# An antibody Fv against a nitrile hydratase alpha domain protein

The starting design is an antibody Fv whose heavy chain (HC) rests its CDR-H2 and CDR-H3 loops against the target's N-terminal helix and a neighboring hydrophobic patch. Its light chain (LC) touches both ends of the target chain. The target is a nitrile hydratase alpha/thiocyanate hydrolase gamma domain-containing protein from Paenibacillaceae.

Target: MSINQMHMNQIVQRAWEDATFKEKLLADPKAAIKELLGISIPDHIQLTTIEEKLNQYVLVLPPNPSEVVKDTPVAKKGVWH

Starting design: VH: QVQLVQSGAEVKKPGSSVKVSCKASGGSIKNLLISWVRQAPGQGLEWMGWIYPASKLTNYAQKFQGRVIITADESSNTAYMELNSLKSEDTAVYYCAKTEIDLLDILFGNPLGYLDIWGQGTMVTVSS VL: DIVLTQTPLSLPVSLGDQASISCRSSQSLLDSRSSNSLHWYLQKPGQSPKLLIYKVSNRASGVPDRFSGSGSGTDFTLKISRVEAEDLGVYFCSQESDDGTITFGAGTKLELK

The predicted pose of the binder on its target:
Amino acid sequence: MSINQMHMNQIVQRAWEDATFKEKLLADPKAAIKELLGISIPDHIQLTTIEEKLNQYVLVLPPNPSEVVKDTPVAKKGVWH
Amino acid sequence: QVQLVQSGAEVKKPGSSVKVSCKASGGSIKNLLISWVRQAPGQGLEWMGWIYPASKLTNYAQKFQGRVIITADESSNTAYMELNSLKSEDTAVYYCAKTEIDLLDILFGNPLGYLDIWGQGTMVTVSS
Amino acid sequence: DIVLTQTPLSLPVSLGDQASISCRSSQSLLDSRSSNSLHWYLQKPGQSPKLLIYKVSNRASGVPDRFSGSGSGTDFTLKISRVEAEDLGVYFCSQESDDGTITFGAGTKLELK
Repeated sequence: MSINQMHMNQIVQRAWEDATFKEKLLADPKAAIKELLGISIPDHIQLTTIEEKLNQYVLVLPPNPSEVVKDTPVAKKGVWH
Repeated sequence: QVQLVQSGAEVKKPGSSVKVSCKASGGSIKNLLISWVRQAPGQGLEWMGWIYPASKLTNYAQKFQGRVIITADESSNTAYMELNSLKSEDTAVYYCAKTEIDLLDILFGNPLGYLDIWGQGTMVTVSS
Repeated sequence: DIVLTQTPLSLPVSLGDQASISCRSSQSLLDSRSSNSLHWYLQKPGQSPKLLIYKVSNRASGVPDRFSGSGSGTDFTLKISRVEAEDLGVYFCSQESDDGTITFGAGTKLELK
């Protein structure tokens, strides 16, 4: 299981076990994630939490591949000497 | 830039344990993914596992599951790898290395796996 | 586990030669986002490995542009357009699979003829 899957499982499991945490996660997901995992998500990132309910479906439209700016590589810390 | 400095060489007997340290400087280990990789003499690289100290998650290679313990101490900015029940085939140089983590990759990203800064290595010799 | 097979295991060269190193994966490395987690390291004699190329084709900081990586899926290549003495050593490819495990190729030793 990759690290992102492990983290997602922790968030979901805590939300199922703790209604106060679930309310916090829905209202302010960055603050909830920081409290649970110690991870700070940058201000320029928008994060939306949606609770799936019975007979409710969410259609997520990905960006058009022909219009997408490719992922910018993070500056790497390797040093060539 | 983060630098990783490891503890000194060790000579161990079969059946004993070793604990190698990896101290970070130039940044906190809290949000680094720290891997341990070993290299037996004249051989290639073998990944042992990683720790992400901020969430305290670990992942171990199947081969080492049950023998390896990877920990971190944020107050000393140091990661540790402990290998138990040593055998002669555990004779190797042990490296710690970090992965640069994009915070989005922690939740939504692709697999991580590149090790951008490596420690100097720690020789562990297991002999009777 | 995903197996990475490097060829050749030894690559004798003269300085100034072009060099090409292959890494083949036992399974496709394309993930659910059409990305490849395939990386290259150089280990010079007596040193720790150093990151050379990440995510197939991105050079690590300070890596000369004579190094290039390419490929997708199962077949990947590292090329050196003009070998210099500082390029000698062992080249390893590596990958991270969807289960979070990391594996390395056996290495390719770039050495003088």

All structures and binding effects here are computed, not measured. Numbering is sequential along each chain. Each candidate is built on and compared with the reference, the best design so far.

## CDR-H2 and CDR-H3 around target His7

Q: What does HC Thr58Ser/Ile106Pro do?

A: It is predicted to impair binding. HC Thr58 only grazes target Met6, while HC Ile106 packs against target His7 and hydrogen-bonds to it through the backbone. Proline may distort that backbone, but the candidate cannot be placed reliably.

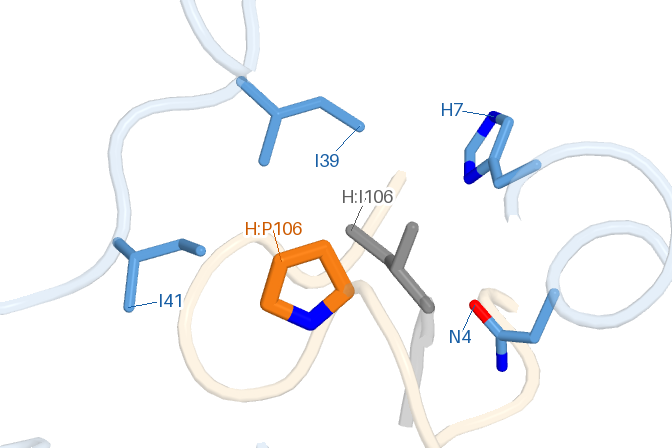
HC Ile106Pro near target Asn4, His7, Ile39 and Ile41, with the old side chain gray, the new one orange and target residues blue. Only one of the repeated predictions is pictured each time, with dashes for its possible hydrogen bonds; some don't hold up in repeat predictions, and the text doesn't count them.

Q: How does HC Tyr52Phe/Leu57Val fare?

A: Predicted affinity is higher, and this becomes the reference. HC Phe52 keeps tyrosine's contacts with target Ile3, His7 and Ile39, a largely nonpolar site that may not need a hydroxyl. The shorter HC Val57 retains target Met6 and His7 but releases Gln10. The pose shifts, and HC Ser55 gains packing against target Leu37.

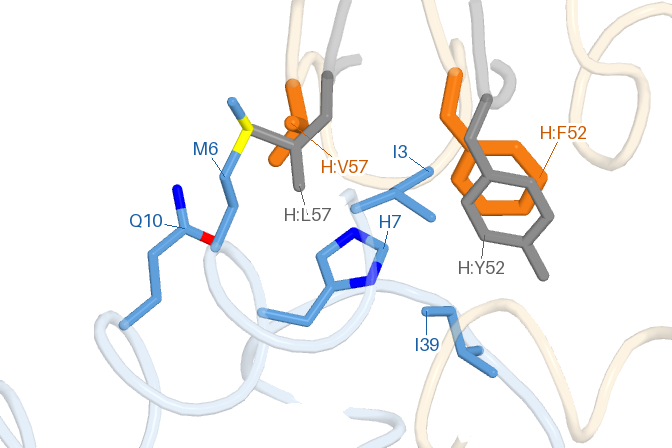
HC Tyr52Phe/Leu57Val with target Ile3, Met6, His7, Gln10 and Ile39.

Q: What about HC Ser55Tyr/Thr58Tyr/Leu107Ser?

A: It scores far below the reference, with no dependable pose. It removes both HC Ser55, which hydrogen-bonds to target His7, and HC Leu107, which lies against target His7, Ile33, Ile39 and Ile41. Either loss, or crowding by the tyrosines, could be responsible.

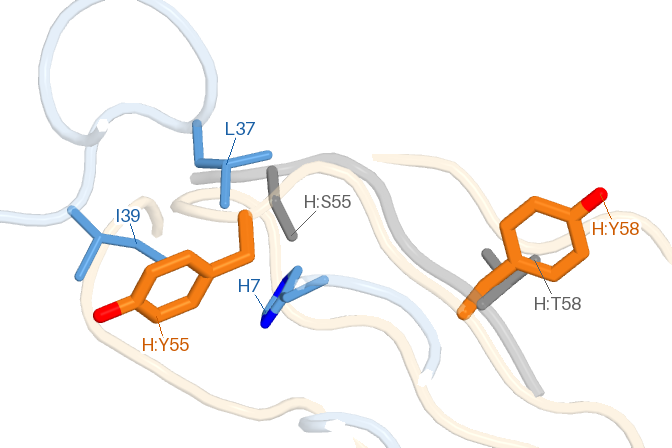
HC Ser55Tyr/Thr58Tyr laid onto the reference pose, beside target His7, Leu37 and Ile39.

Q: What follows from HC Ala54Ile/LC Arg33Leu?

A: Predicted binding is essentially unchanged, so the reference stays. HC Ile54 packs against target Gly38, which alanine only brushed, but HC Ile106 loses a backbone hydrogen bond to target Asn4. LC position 33 makes no lasting contact either way.

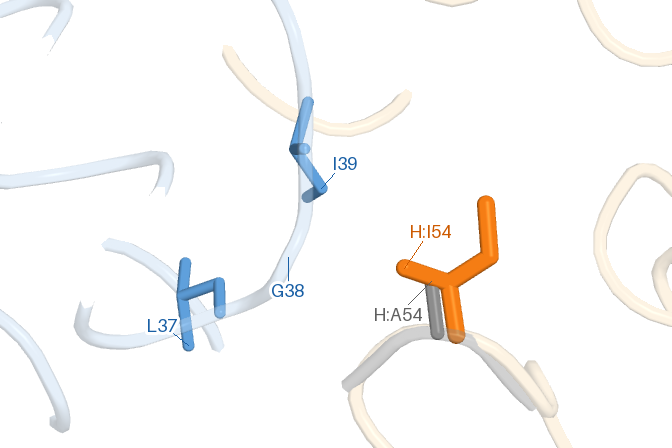
HC Ala54Ile beside target Leu37, Gly38 and Ile39.

Q: How does HC Ile106Leu/Pro111Asn/LC Gly100Asn compare?

A: It is a better predicted binder and is carried forward. HC Leu106 keeps target Ile3 and His7 and adds Ile39. LC Asn100, where glycine had no steady partner, contacts target Ser2 and hydrogen-bonds to the Ile3 backbone. These gains may outweigh the losses, including the packing of HC Pro111 against target Ile3 and of HC Leu107 against target His7.

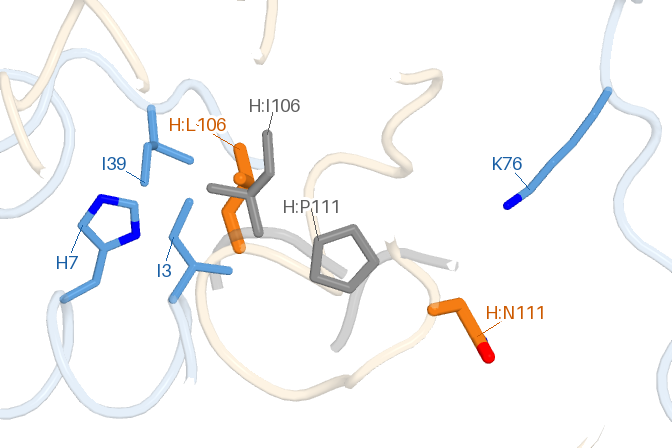
HC Ile106Leu/Pro111Asn with target Ile3, His7, Ile39 and Lys76.

Q: What does HC Ser55Asn/Val57Gln do?

A: The pair is computed to be unfavorable. HC Asn55 hydrogen-bonds to target His7 and the Leu37 backbone, and HC Gln57 to target Gln10. Yet both positions, along with HC Phe52, stop packing against target His7. Polar bonds seem a poor exchange for that close fit.

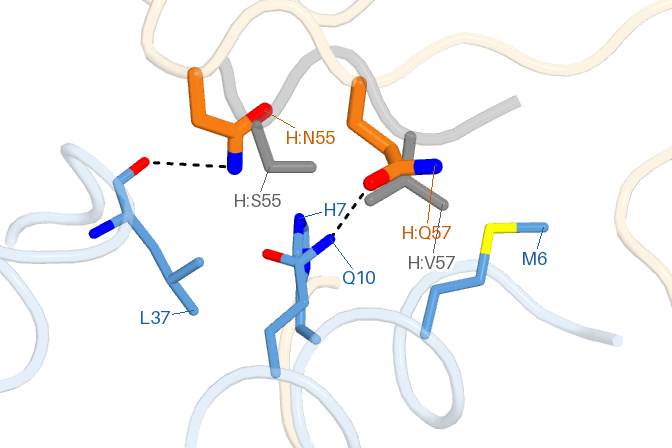
HC Ser55Asn/Val57Gln with target Met6, His7, Gln10 and Leu37.

## CDR-H3 and its neighboring loops

Q: How does HC Asn110Gly/LC Ser35Glu fare?

A: It scores above the reference and replaces it. Neither position steadily touches the target before or after, and HC Gly109 loses a backbone hydrogen bond to target Asn4. The contacts do not explain the gain.

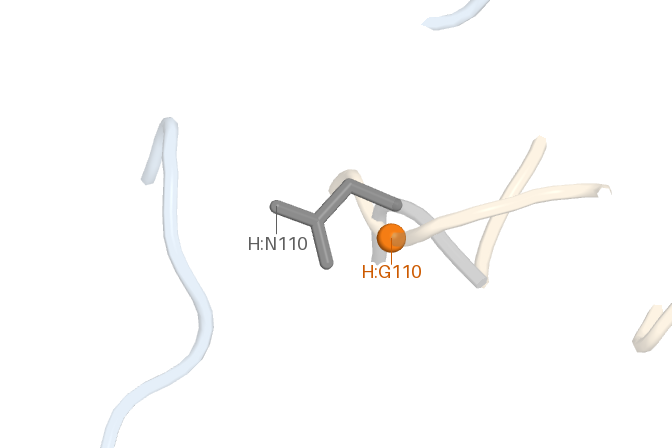
HC Asn110Gly, with the earlier binder laid onto the candidate's pose and no target residue close enough to draw.

Q: What about HC Leu107Ser/LC Asp98His?

A: Predicted affinity is much lower, and no trustworthy pose emerges. HC Leu107 covers target Ile33, Ile39 and Ile41, whereas LC Asp98 merely grazes target Ser2. A small polar serine facing those isoleucines is the likelier cause.

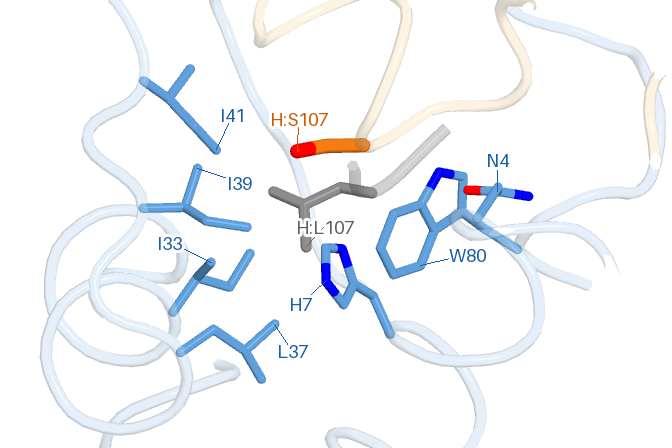
HC Leu107Ser with target residues including Ile33, Leu37, Ile39 and Ile41.

Q: What follows from HC Ser55Gly/Leu106Met/LC Asp99Ser?

A: This is a far poorer predicted binder, with uncertain placement. Glycine removes the HC Ser55 hydroxyl beside target His7. The other substitutions replace HC Leu106, against target Ile3 and Ile39, and LC Asp99, against target Met1. Their effects cannot be separated.

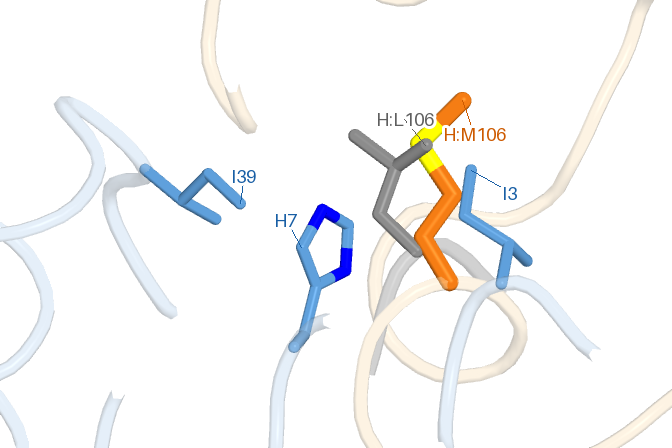
HC Leu106Met near target Ile3, His7 and Ile39.

Q: How does HC Asp105Glu/Gly109Gln compare?

A: It scores below the reference. Both positions remain at the margin, near target Asn4. HC Phe108 gains a backbone hydrogen bond to that residue, but HC Leu107 loses target Ile33, suggesting that the loop sits less well on the hydrophobic patch.

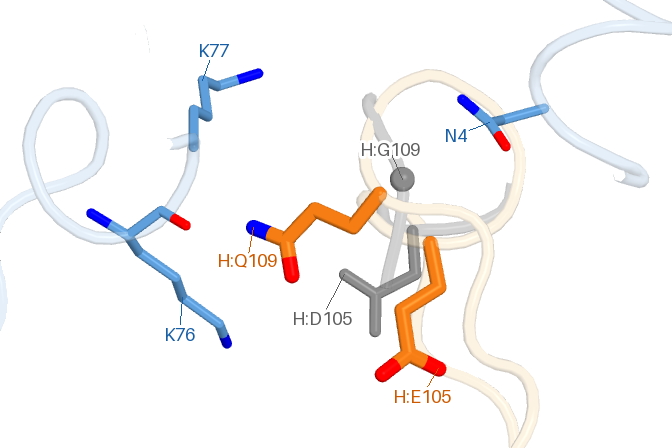
HC Asp105Glu/Gly109Gln with target Asn4, Lys76 and Lys77.

Q: What does HC Phe52Met/Asp105Phe/Phe108Arg do?

A: It is predicted to impair binding severely, and its pose is unresolved. HC Asp105 is peripheral, but HC Phe52 meets target Ile3, His7 and Ile39, and HC Phe108 meets target Leu47. Removing both rings and bringing a charge toward that leucine plausibly disrupts nonpolar packing.

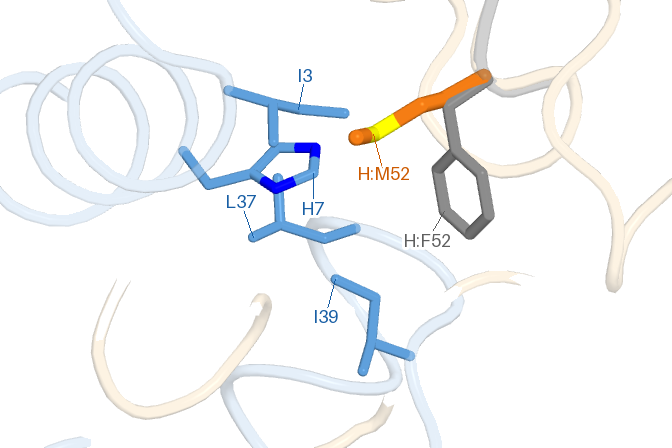
HC Phe52Met laid onto the reference pose, near target Ile3, His7, Leu37 and Ile39.

Q: How does HC Ala54Tyr/Leu107Gly fare?

A: It is computed to be strongly unfavorable. HC Tyr54 adds target Leu37 to its Gly38 contact, but HC Gly107 has no side chain to cover target Ile33, Ile39 and Ile41. The pose shifts, with HC Leu104 losing target Ile45 and HC Leu106 losing target Ile3. HC Leu107 may therefore anchor its neighbors too.

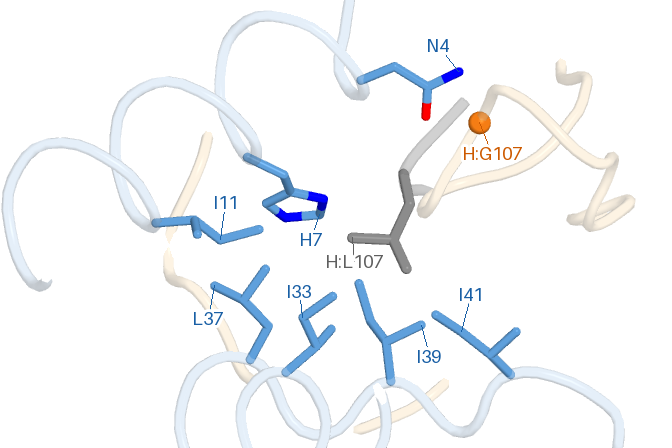
HC Leu107Gly with target residues including Ile11, Ile33, Ile39 and Ile41.

Q: What about HC Lys30Glu/Phe108His/LC Asp99Pro?

A: It scores far below the reference and yields no reliable complex. HC Lys30 only skims target Gly38. The more polar histidine may suit target Leu47 less than HC Phe108 does, and proline may bend the loop where LC Asp99 meets target Met1.

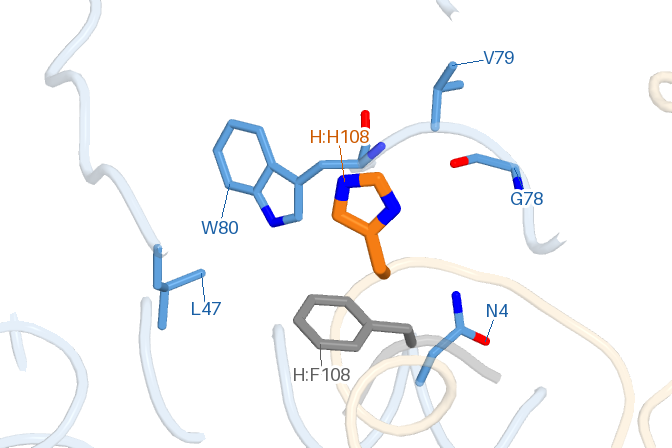
HC Phe108His with target Asn4, Leu47, Gly78, Val79 and Trp80.

## The rim and the target's N-terminus

Q: What does HC Ile101Val/Leu103Asp do?

A: It is predicted to improve binding and becomes the reference. HC position 101 still has no steady contact, while HC Asp103 settles against target Ile39 and Ser40, which leucine hardly reached. Aspartate may suit this partly polar edge. HC Val57 gains target Ile3, HC Leu104 gains target Pro42, and the HC Ser55 backbone bonds to target Gln10, although HC Ala54 loses target Gly38.

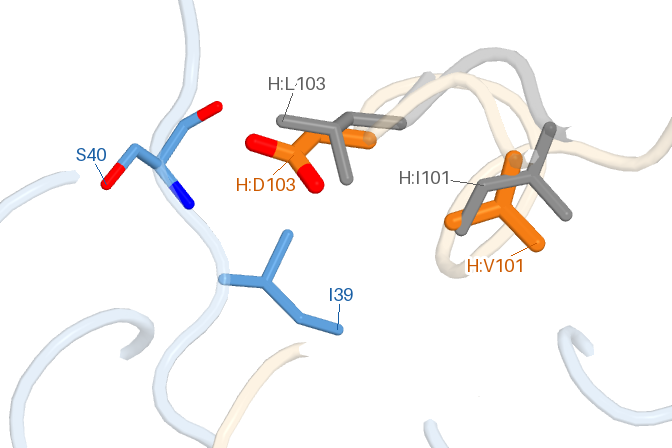
HC Ile101Val/Leu103Asp with target Ile39 and Ser40.

Q: How does HC Gly109Arg/LC Ser61Gly compare?

A: Predicted affinity is lower. HC Arg109 only brushes target Asn4, as glycine did, and LC Gly61 gains a backbone hydrogen bond with target Lys76. These contacts leave the decline unexplained.

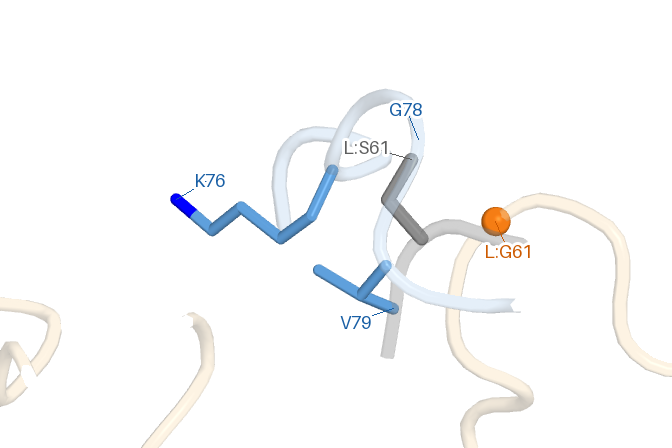
LC Ser61Gly near target Lys76, Gly78 and Val79.

Q: What follows from HC Asn31Lys/Gly110Asn?

A: The candidate is a poorer predicted binder. HC Asn31 hydrogen-bonds to the backbone of target Gly38, and the longer lysine finds no stable partner. HC Asn110 makes no steady contact either, but it reverses part of an earlier favorable pair, so both substitutions may matter.

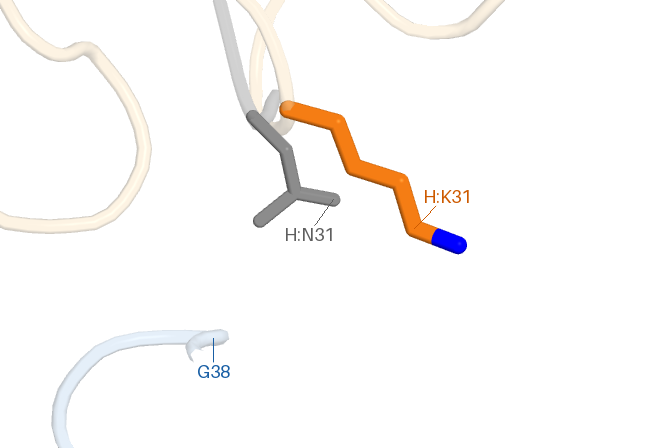
HC Asn31Lys beside target Gly38.

Q: What about HC Phe108Val/LC Asp98Ser/Asn100Leu?

A: It is computed to be highly unfavorable. The smaller HC Val108 no longer reaches target Leu47. LC Leu100 lacks the amide that bonded to the target Ile3 backbone and also loses target Ser2, which LC Asp98 had only grazed. Lost packing and lost hydrogen bonding probably both contribute.

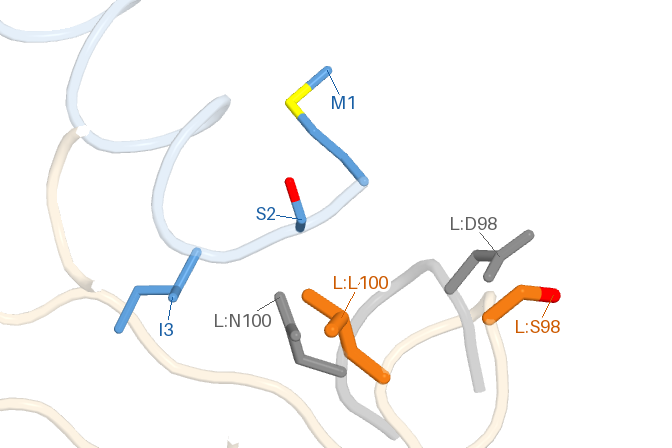
LC Asp98Ser/Asn100Leu with target Met1, Ser2 and Ile3.

Q: How does HC Asn59Phe/Leu106Val fare?

A: It scores below the reference. HC Phe59 keeps target Met6, and HC Val106 keeps target Ile3, His7 and Ile39. However, HC Ser55 loses its bond to target Gln10 and HC Val57 loses target Ile3, so the altered shapes may unsettle CDR-H2.

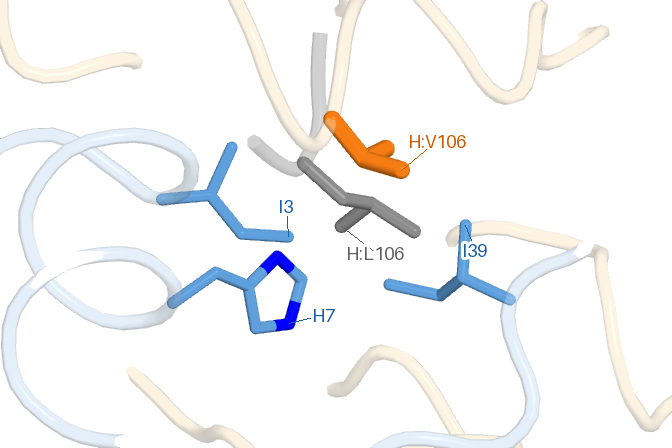
HC Leu106Val with target Ile3, His7 and Ile39.

## The whole interface

The best design carries HC Tyr52Phe/Leu57Val/Ile101Val/Leu103Asp/Ile106Leu/Asn110Gly/Pro111Asn and LC Ser35Glu/Gly100Asn. It is a far better predicted binder than the start, and its interface is modelled with moderate confidence.

Final design: VH: QVQLVQSGAEVKKPGSSVKVSCKASGGSIKNLLISWVRQAPGQGLEWMGWIFPASKVTNYAQKFQGRVIITADESSNTAYMELNSLKSEDTAVYYCAKTEVDDLDLLFGGNLGYLDIWGQGTMVTVSS VL: DIVLTQTPLSLPVSLGDQASISCRSSQSLLDSRSENSLHWYLQKPGQSPKLLIYKVSNRASGVPDRFSGSGSGTDFTLKISRVEAEDLGVYFCSQESDDNTITFGAGTKLELK

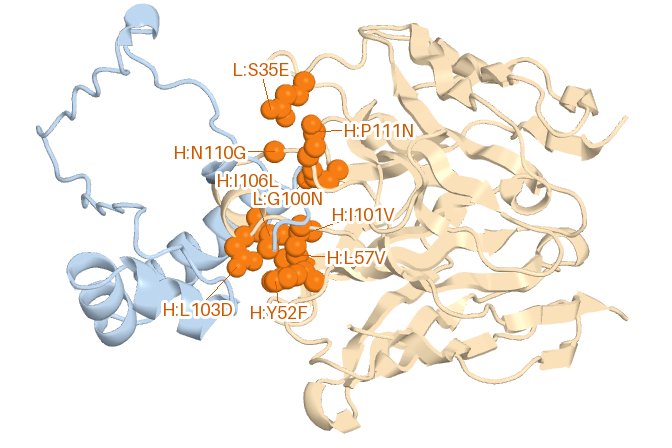
The final complex, with the target pale blue, the binder pale orange and side chains that differ from the start as orange spheres.

Because substitutions always come in groups, preferences at single positions are inferences. The predictions favor large nonpolar side chains on the hydrophobic patch: HC Leu107 against target Ile33, Ile39 and Ile41, HC Phe108 against target Leu47, and the unvaried HC Leu104 against target Pro42 and Ile45. Around target His7, they favor aromatic HC Phe52, compact HC Val57, aliphatic HC Leu106 and small, hydrogen-bonding HC Ser55. Polar residues suit the rim, where HC Asn31 and LC Asn100 bond to the target backbone and HC Asp103 meets target Ser40.

The predictions argue against small or polar residues at HC 107 and 108, long side chains in place of HC Gly109, and new hydrogen bonds made at the cost of packing around target His7.